The target is a gamma carbonic anhydrase family protein from the IRL clade.

Target sequence: MNVFDKAPVVGKDAFIAPSASVIGDVHIGRGSSIWYGCVMRGDVNNISVGSGTNIQDNSLVHVAKSNLSGKVLPTIIGDNVTVGHSAVLHGCTVEDEAFVGMGATLLDGVVVEKHAMVAAGALVRQNSRIPSRRGLGRQSSKVLEGAHC

Starting binder sequence: DEIEEIAYKNLTLTAIRFIRLYFKDIDDDDEDDKDFKKAAKEFLIDLISNLIAAGFGDDPAVKELISLLAELKQ

This is the structural model for those sequences.
Amino acid sequence: MNVFDKAPVVGKDAFIAPSASVIGDVHIGRGSSIWYGCVMRGDVNNISVGSGTNIQDNSLVHVAKSNLSGKVLPTIIGDNVTVGHSAVLHGCTVEDEAFVGMGATLLDGVVVEKHAMVAAGALVRQNSRIPSRRGLGRQSSKVLEGAHC
Amino acid sequence: DEIEEIAYKNLTLTAIRFIRLYFKDIDDDDEDDKDFKKAAKEFLIDLISNLIAAGFGDDPAVKELISLLAELKQ
């Protein structure tokens, strides 16, 4: 079956910029915004965006059929998330109230926990978990000597 | 457009809430906190500029964004 026969579902009061491309099995919750030049393709799996989430200009949100562990990887973005411009979210999960810095790349199987922040320009490698902030910065940032991790 | 205006307000409130919560305990000597501070500054400058250009410069939320940016610049 061609998964492209699914049309996007856009919640009430959501803003989709005229230059954004939202294609396939994409759900966008109430009050969310997809800004100029964004591309969202729910072609081989679904994309789910919660309510009140903002995905800024020129970001790419795609799903993976790549099964590193034999799993199909949708892209799931929760409620009240902010994704900075020119980000790439590919087969990942961004939990509620997280912040993804501009130009960051989140690869397959990445999980950004609630209230976590991904640094601008960061490359978050496959299957990594970015933990919730605990009032002292990011989990690993206090003792930062995993230089090649 | 009323939908775009609502989107800007929601983006603004969401960003303010997260940035204030995150940067409450920022450590200027921490490399990751410096990176996030830079990311937040760049985001705020862009958002403020877009809000002013869209005609929302008088909105109280813009004043709060400017104040937050000033806090991040120290």

All structures and outcomes described here were computed, and no affinity was measured.

The first design made the swap L11I in the binder's first helix, where leucine lay against the target's W35 and N54. Predicted affinity was essentially unchanged, and the starting binder remained the incumbent. Isoleucine reached the same residues, so a similarly sized aliphatic side chain apparently served as well.

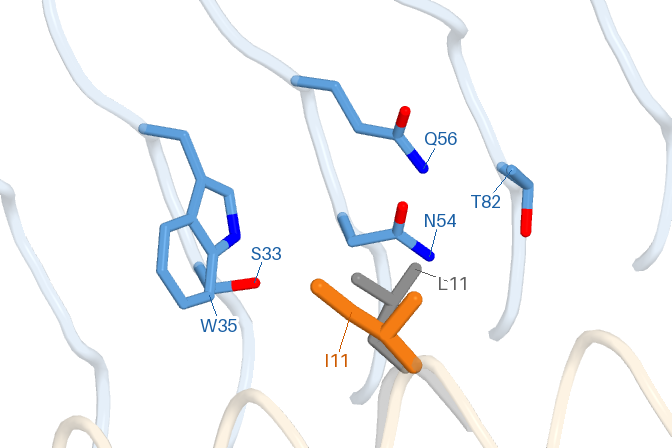
Binder swap L11I near target W35 and N54, with the old side chain in gray, the new one in orange and target residues in blue. Each close-up shows one of several predicted models, with close polar atoms joined by dashes; a bond that most other predictions lack is treated as absent in the text.

The second design combined E4K and T14S. Binder E4 had rested on target F15 and W35 and hydrogen-bonded to target Y36, while binder T14 touched target N80. Predicted binding was weaker, and the pair was dropped. The complex could not be placed with confidence, leaving the new contacts unknown. Lysine cannot accept a hydrogen bond as glutamate can, and serine lacks threonine's methyl group, so either swap could have contributed.

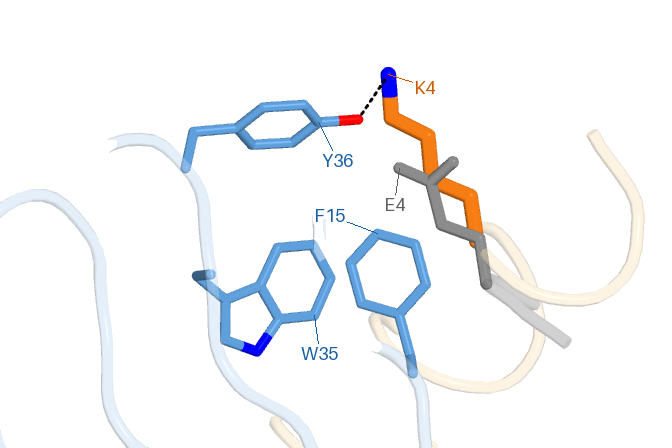
Binder swap E4K beside target F15, W35 and Y36.

Next came E4G alone, replacing the same glutamate beside the target's aromatic F15, W35 and Y36. The result was a large predicted loss, and E4 stayed. No reliable binding geometry emerged. Glycine removes both the packing surface and the hydrogen-bonding group, and it also tends to destabilize helices; any of these effects might account for the loss.

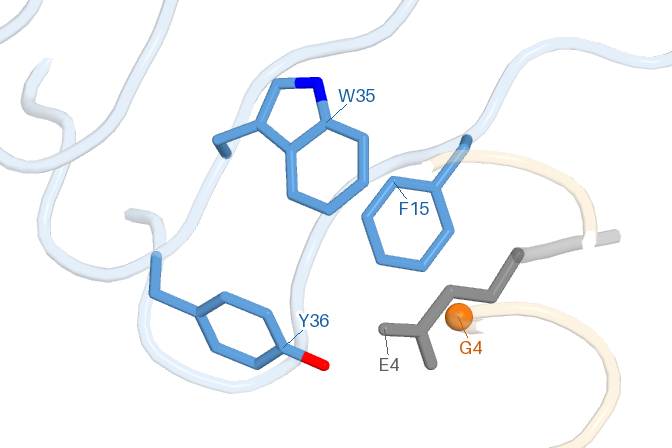
Binder swap E4G, shown with target F15, W35 and Y36.

The fourth design carried E4D, L21I and Y22M. Besides the contacts of E4, these involved binder L21, which lay on target H115, and binder Y22, which touched target M117 and R133 and hydrogen-bonded to R133 through its backbone. Predicted affinity was much lower, and none of the swaps was kept. The binder's position was again uncertain. Aspartate's shorter reach, isoleucine's branching near the backbone and the missing tyrosine ring were all plausible causes.

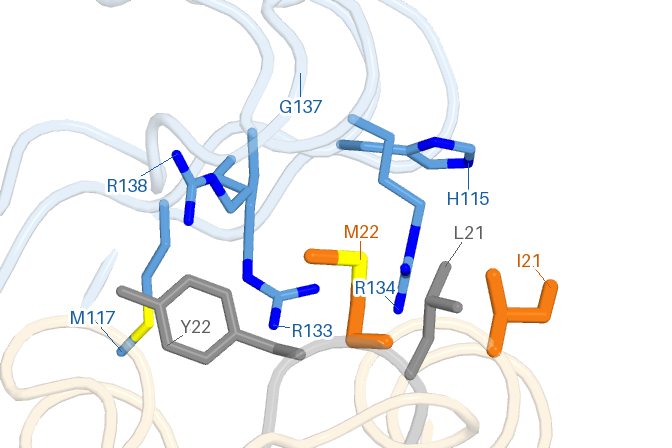
Binder swaps Y22M and L21I near target H115, M117 and R133.

The swap I3L altered a residue near the binder's amino terminus that sat against target D13 and F15. It produced a large predicted gain, and this design became the incumbent. Leucine kept the same partners, but contacts appeared farther away: binder F18 met target E97 and A98, and binder A39 met target A119. Leucine favors helices more than isoleucine does and may have let the binder settle differently, although the local contacts did not explain the gain.

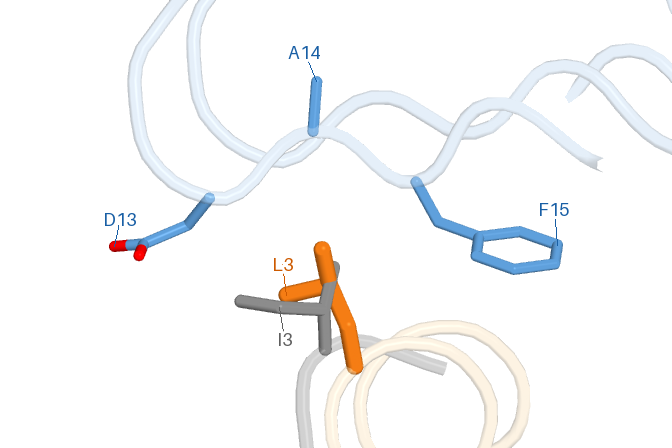
Binder swap I3L next to target D13, A14 and F15.

With L3 in place, the sixth design introduced T14N and F36D. Binder T14 touched target N80, and binder F36, in the second helix, covered target M117 and A119. The pair was predicted to be beneficial and was carried forward. N14 stayed against N80 and added a hydrogen bond to the backbone of target G52, while D36 still touched M117 but no longer A119. An amide suits exposed backbone groups, so the new bond may have helped, but neither swap was tested alone.

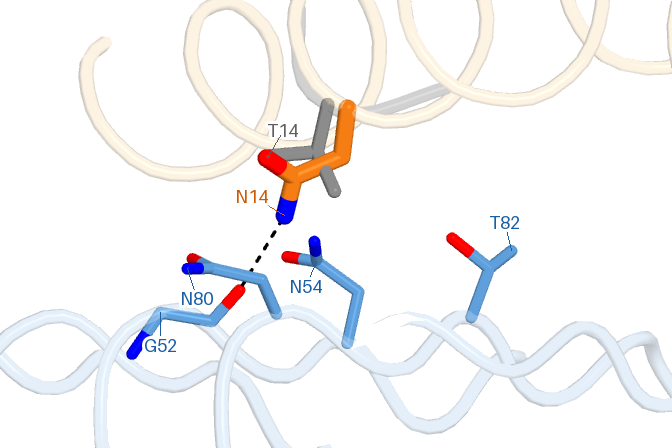
Binder swap T14N among target G52, N54, N80 and T82.

The seventh design made the swaps L3K, L21R and D33Y. In the incumbent, L3 contacted target D13 and F15, L21 contacted target H115, and the loop residue D33 formed a salt bridge with target R133. Predicted binding was stronger, and all three swaps entered the incumbent. K3 retained only F15, while R21 both rested on H115 and hydrogen-bonded to it. Y33 gave up the salt bridge to lie along target R138, Q139 and S140, with a hydrogen bond to the Q139 backbone. Elsewhere, binder I26 reached R133 and binder D36 formed hydrogen bonds with target S141. Broader coverage of this target loop probably helped, though the credit belonged to the swaps as a group.

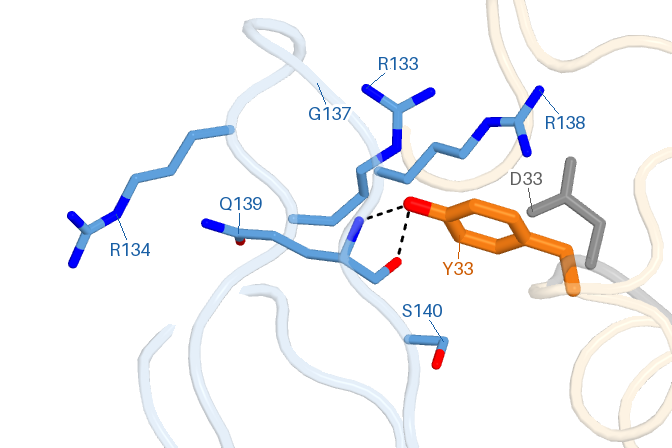
Binder swap D33Y alongside target R133, R138, Q139 and S140.

L11I was then tried in this new setting, where the binder's leucine touched target N54 and Q56. It was predicted to be neutral, and L11 was retained. Isoleucine traded Q56 for target W35. Binder N10 shifted its hydrogen bond from the backbone of target G52 to that of G31, while binder E4 lost its packing against target Y36 and binder D36 its bond to the target S141 backbone. These rearrangements apparently had little net effect.

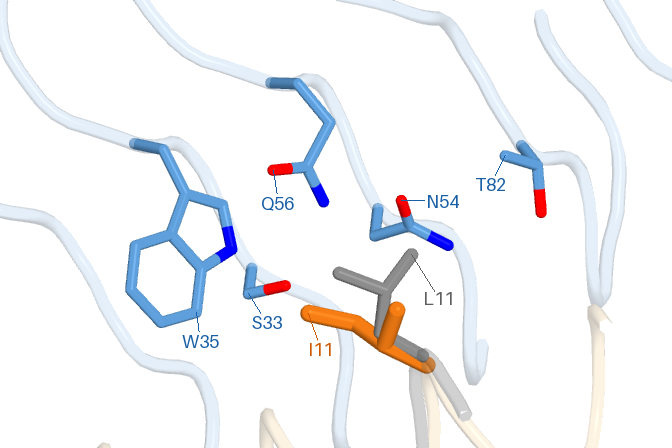
Binder swap L11I with target W35, N54 and Q56.

The ninth design paired A7M with F18Y. Binder A7 sat against target F15 and W35, and binder F18 nestled among target A98, F99, H115, A116 and M117. Predicted affinity fell sharply, so the incumbent stood. No dependable model of the complex was obtained. Methionine may have been too long for the space under the target's rings, or tyrosine's hydroxyl may have been poorly accommodated in a largely nonpolar site.

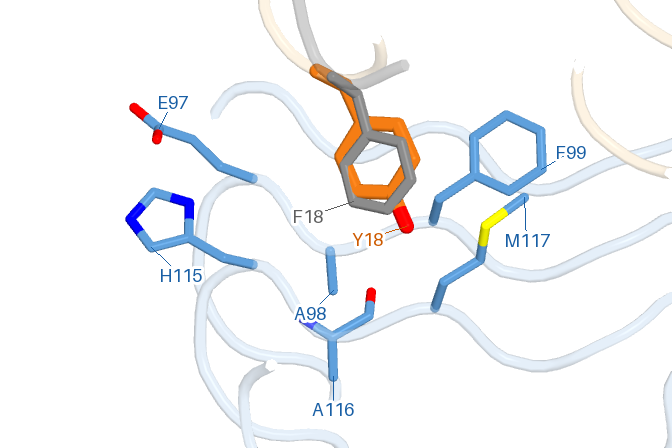
Binder swap F18Y amid target A98, F99, H115, A116 and M117.

The tenth design brought together K3R, R21F and F23I. Binder K3 lay on target F15, R21 packed and hydrogen-bonded against target H115, and F23 only grazed target M117. The combination was predicted to be strongly deleterious and was discarded. R3 touched target A14 as well as F15, and I23 remained peripheral, but F21 left H115 for target G135. Binder Y22 also lost M117, and the backbone bond between binder D32 and target S140 disappeared. Phenylalanine's side chain cannot replace arginine's hydrogen bond, which made R21F a reasonable but unproven suspect.

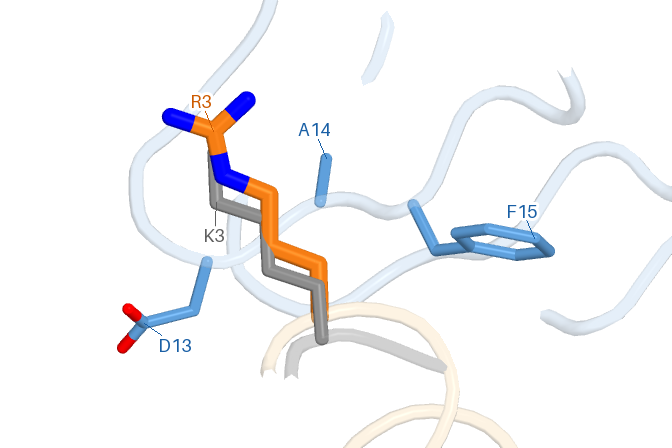
Binder swap K3R near target D13, A14 and F15.

The swap D27E lengthened an acidic residue in the binder's loop that had no persistent partner on the target. Predicted binding was about the same, and the swap was not adopted. Glutamate found no lasting partner either, which probably explained its indifference. Binder D32 and Y33 lost their contacts with target S140, suggesting that these were not essential.

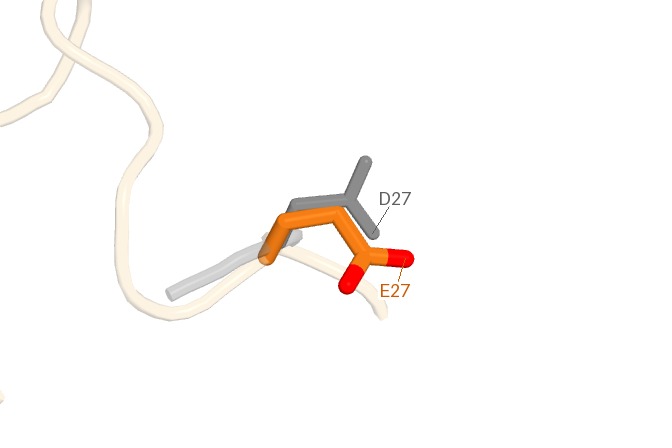
Binder swap D27E, with no target residue close enough to be drawn.

The twelfth design combined N14H and Y22V. Binder N14 had touched target N80 and bonded to the target G52 backbone, while binder Y22 lay against target M117 and R133. A large predicted loss followed, and both incumbent residues stayed. The binding arrangement was too uncertain to interpret. Histidine might not have reproduced the amide's geometry, and valine offers less surface than tyrosine and is a poor helix former.

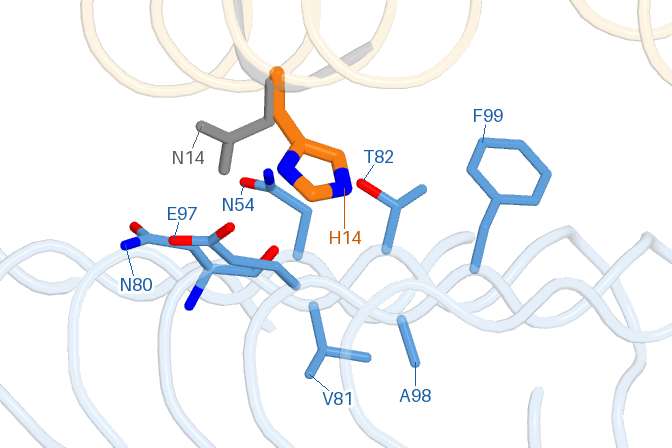
Binder swap N14H near target N54, N80 and T82.

Y8F, N10L and F18M were tried together in the first helix. Binder Y8 had rested on target W35, N10 had bonded to the target G52 backbone, and F18 had occupied the site between target F99 and M117. Predicted binding was far weaker, and the design was set aside. F8 kept W35, but L10 merely brushed target G31. M18 touched target T82, E97, A98 and F99, abandoning H115, A116 and M117. Binder N14 exchanged its G52 bond for bonds to target N80 and T82. Losing the ring at position 18 or the amide at position 10 could have shifted the helix unfavorably.

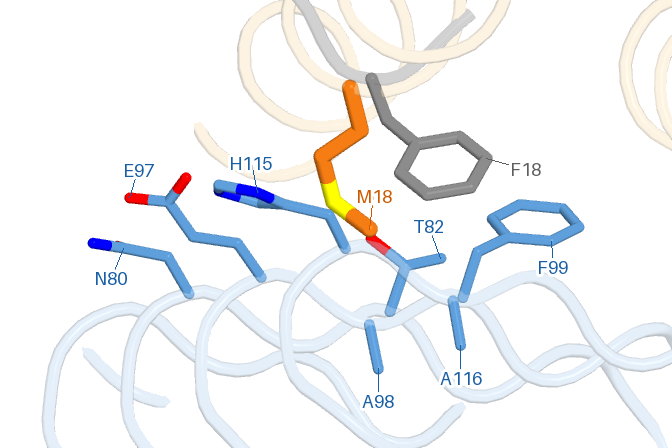
Binder swap F18M among target T82, E97, A98, F99 and H115.

The swap K73L changed a residue at the binder's carboxyl end that made no regular contact with the target. Predicted affinity held level, and lysine was kept. Leucine likewise stayed out of the interface, the likely reason it mattered little. Elsewhere, binder R21 gained a salt bridge with target E97, while some contacts with target S140 and S141 lapsed.

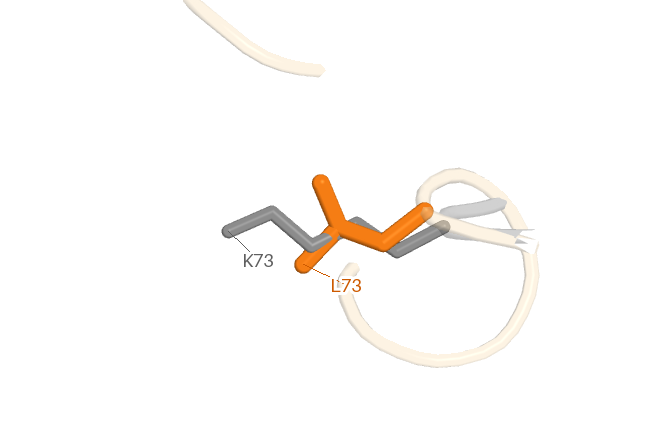
Binder swap K73L, with no target residue near enough to show.

The fifteenth design joined F18Y to I26F. Binder F18 lay in its site beside target F99 and M117, and the loop residue I26 leaned on target R133. Predicted affinity was much lower, leaving the incumbent in place. F26 still touched R133. Y18 contacted target E97, F99 and M117 and hydrogen-bonded to the backbone of H115 and A116, but binder K3, N10 and N14 lost contacts with target F15, G52 and N80, respectively. Accommodating the hydroxyl may have displaced the helix. That reading fitted both designs containing F18Y, although neither isolated it.

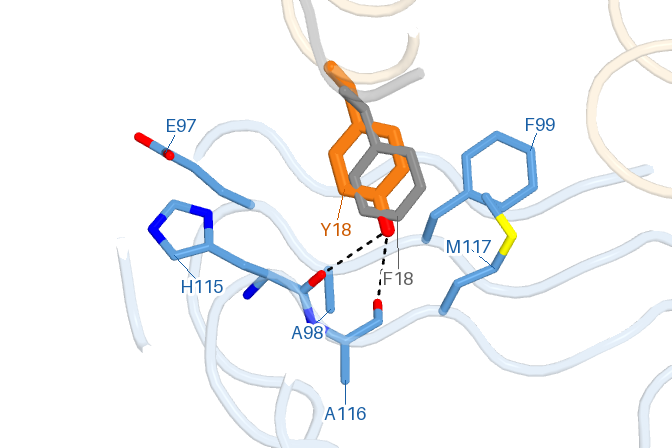
Binder swap F18Y with target E97, F99, H115, A116 and M117.

The swap L11F put an aromatic ring where the binder's leucine met target N54 and Q56. It was predicted to be strongly deleterious, and leucine was retained. Phenylalanine touched the same residues, but distant hydrogen bonds were lost, from binder D32 to target S140 and from binder D36 to target S141. Since isoleucine had been tolerated, the bulkier ring probably fitted poorly and disturbed the binder's seating.

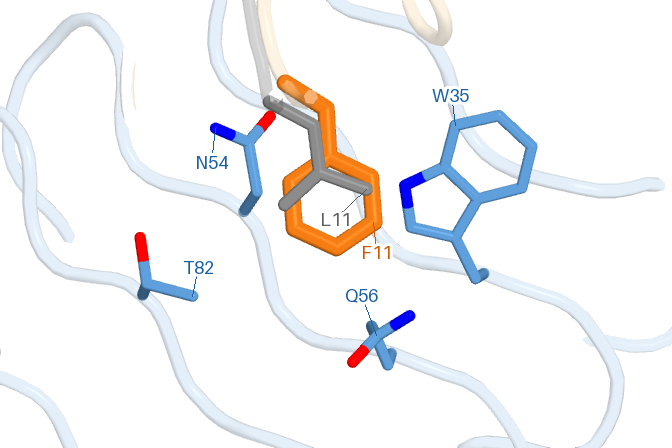
Binder swap L11F beside target W35, N54, Q56 and T82.

The best design overall was the seventh, which differed from the start by I3K, T14N, L21R, D33Y and F36D. Its interface was modelled with confidence, and its predicted binding was much stronger than that of the starting binder.

Final binder sequence: DEKEEIAYKNLTLNAIRFIRRYFKDIDDDDEDYKDDKKAAKEFLIDLISNLIAAGFGDDPAVKELISLLAELKQ

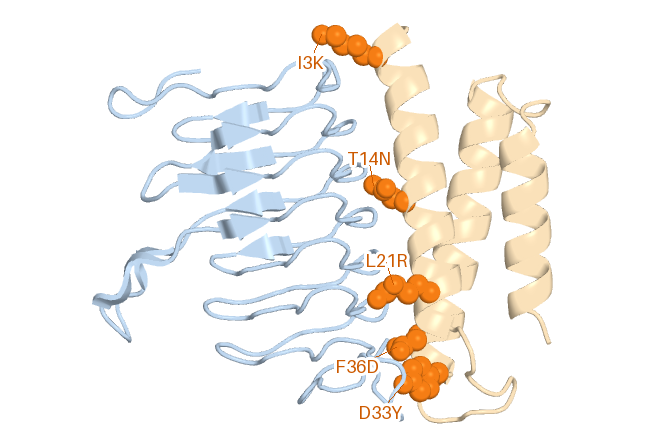
The whole final complex, with the target in pale blue, the binder in pale orange and the side chains that differ from the start as orange spheres.

The predictions favored a binder whose first helix matched each part of this target in size and polarity. Against target F15, W35 and Y36, that meant glutamate at binder position 4, with small A7 and aromatic Y8 alongside. At position 3, leucine was clearly preferred to isoleucine, and lysine was accepted in combination. Position 11 called for leucine or isoleucine near target N54. Asparagines at positions 10 and 14 bonded to the target G52 backbone, phenylalanine at 18 filled the site by target F99 and M117, and R21 and Y22 engaged target H115 and R133.

Beyond that helix, the favored design placed Y33 and D36 along the target loop from R138 to S141, while the untested F43 covered target Q56, T82 and F99. Binder positions 27 and 73 were indifferent to the swaps tried. The predictions argued most directly against glycine at position 4 and phenylalanine at 11. On the less certain evidence of combined swaps, they also discouraged other replacements of E4, enlarging A7, replacing F18 or Y22, and giving up the hydrogen-bonding side chains of N10, N14 and R21.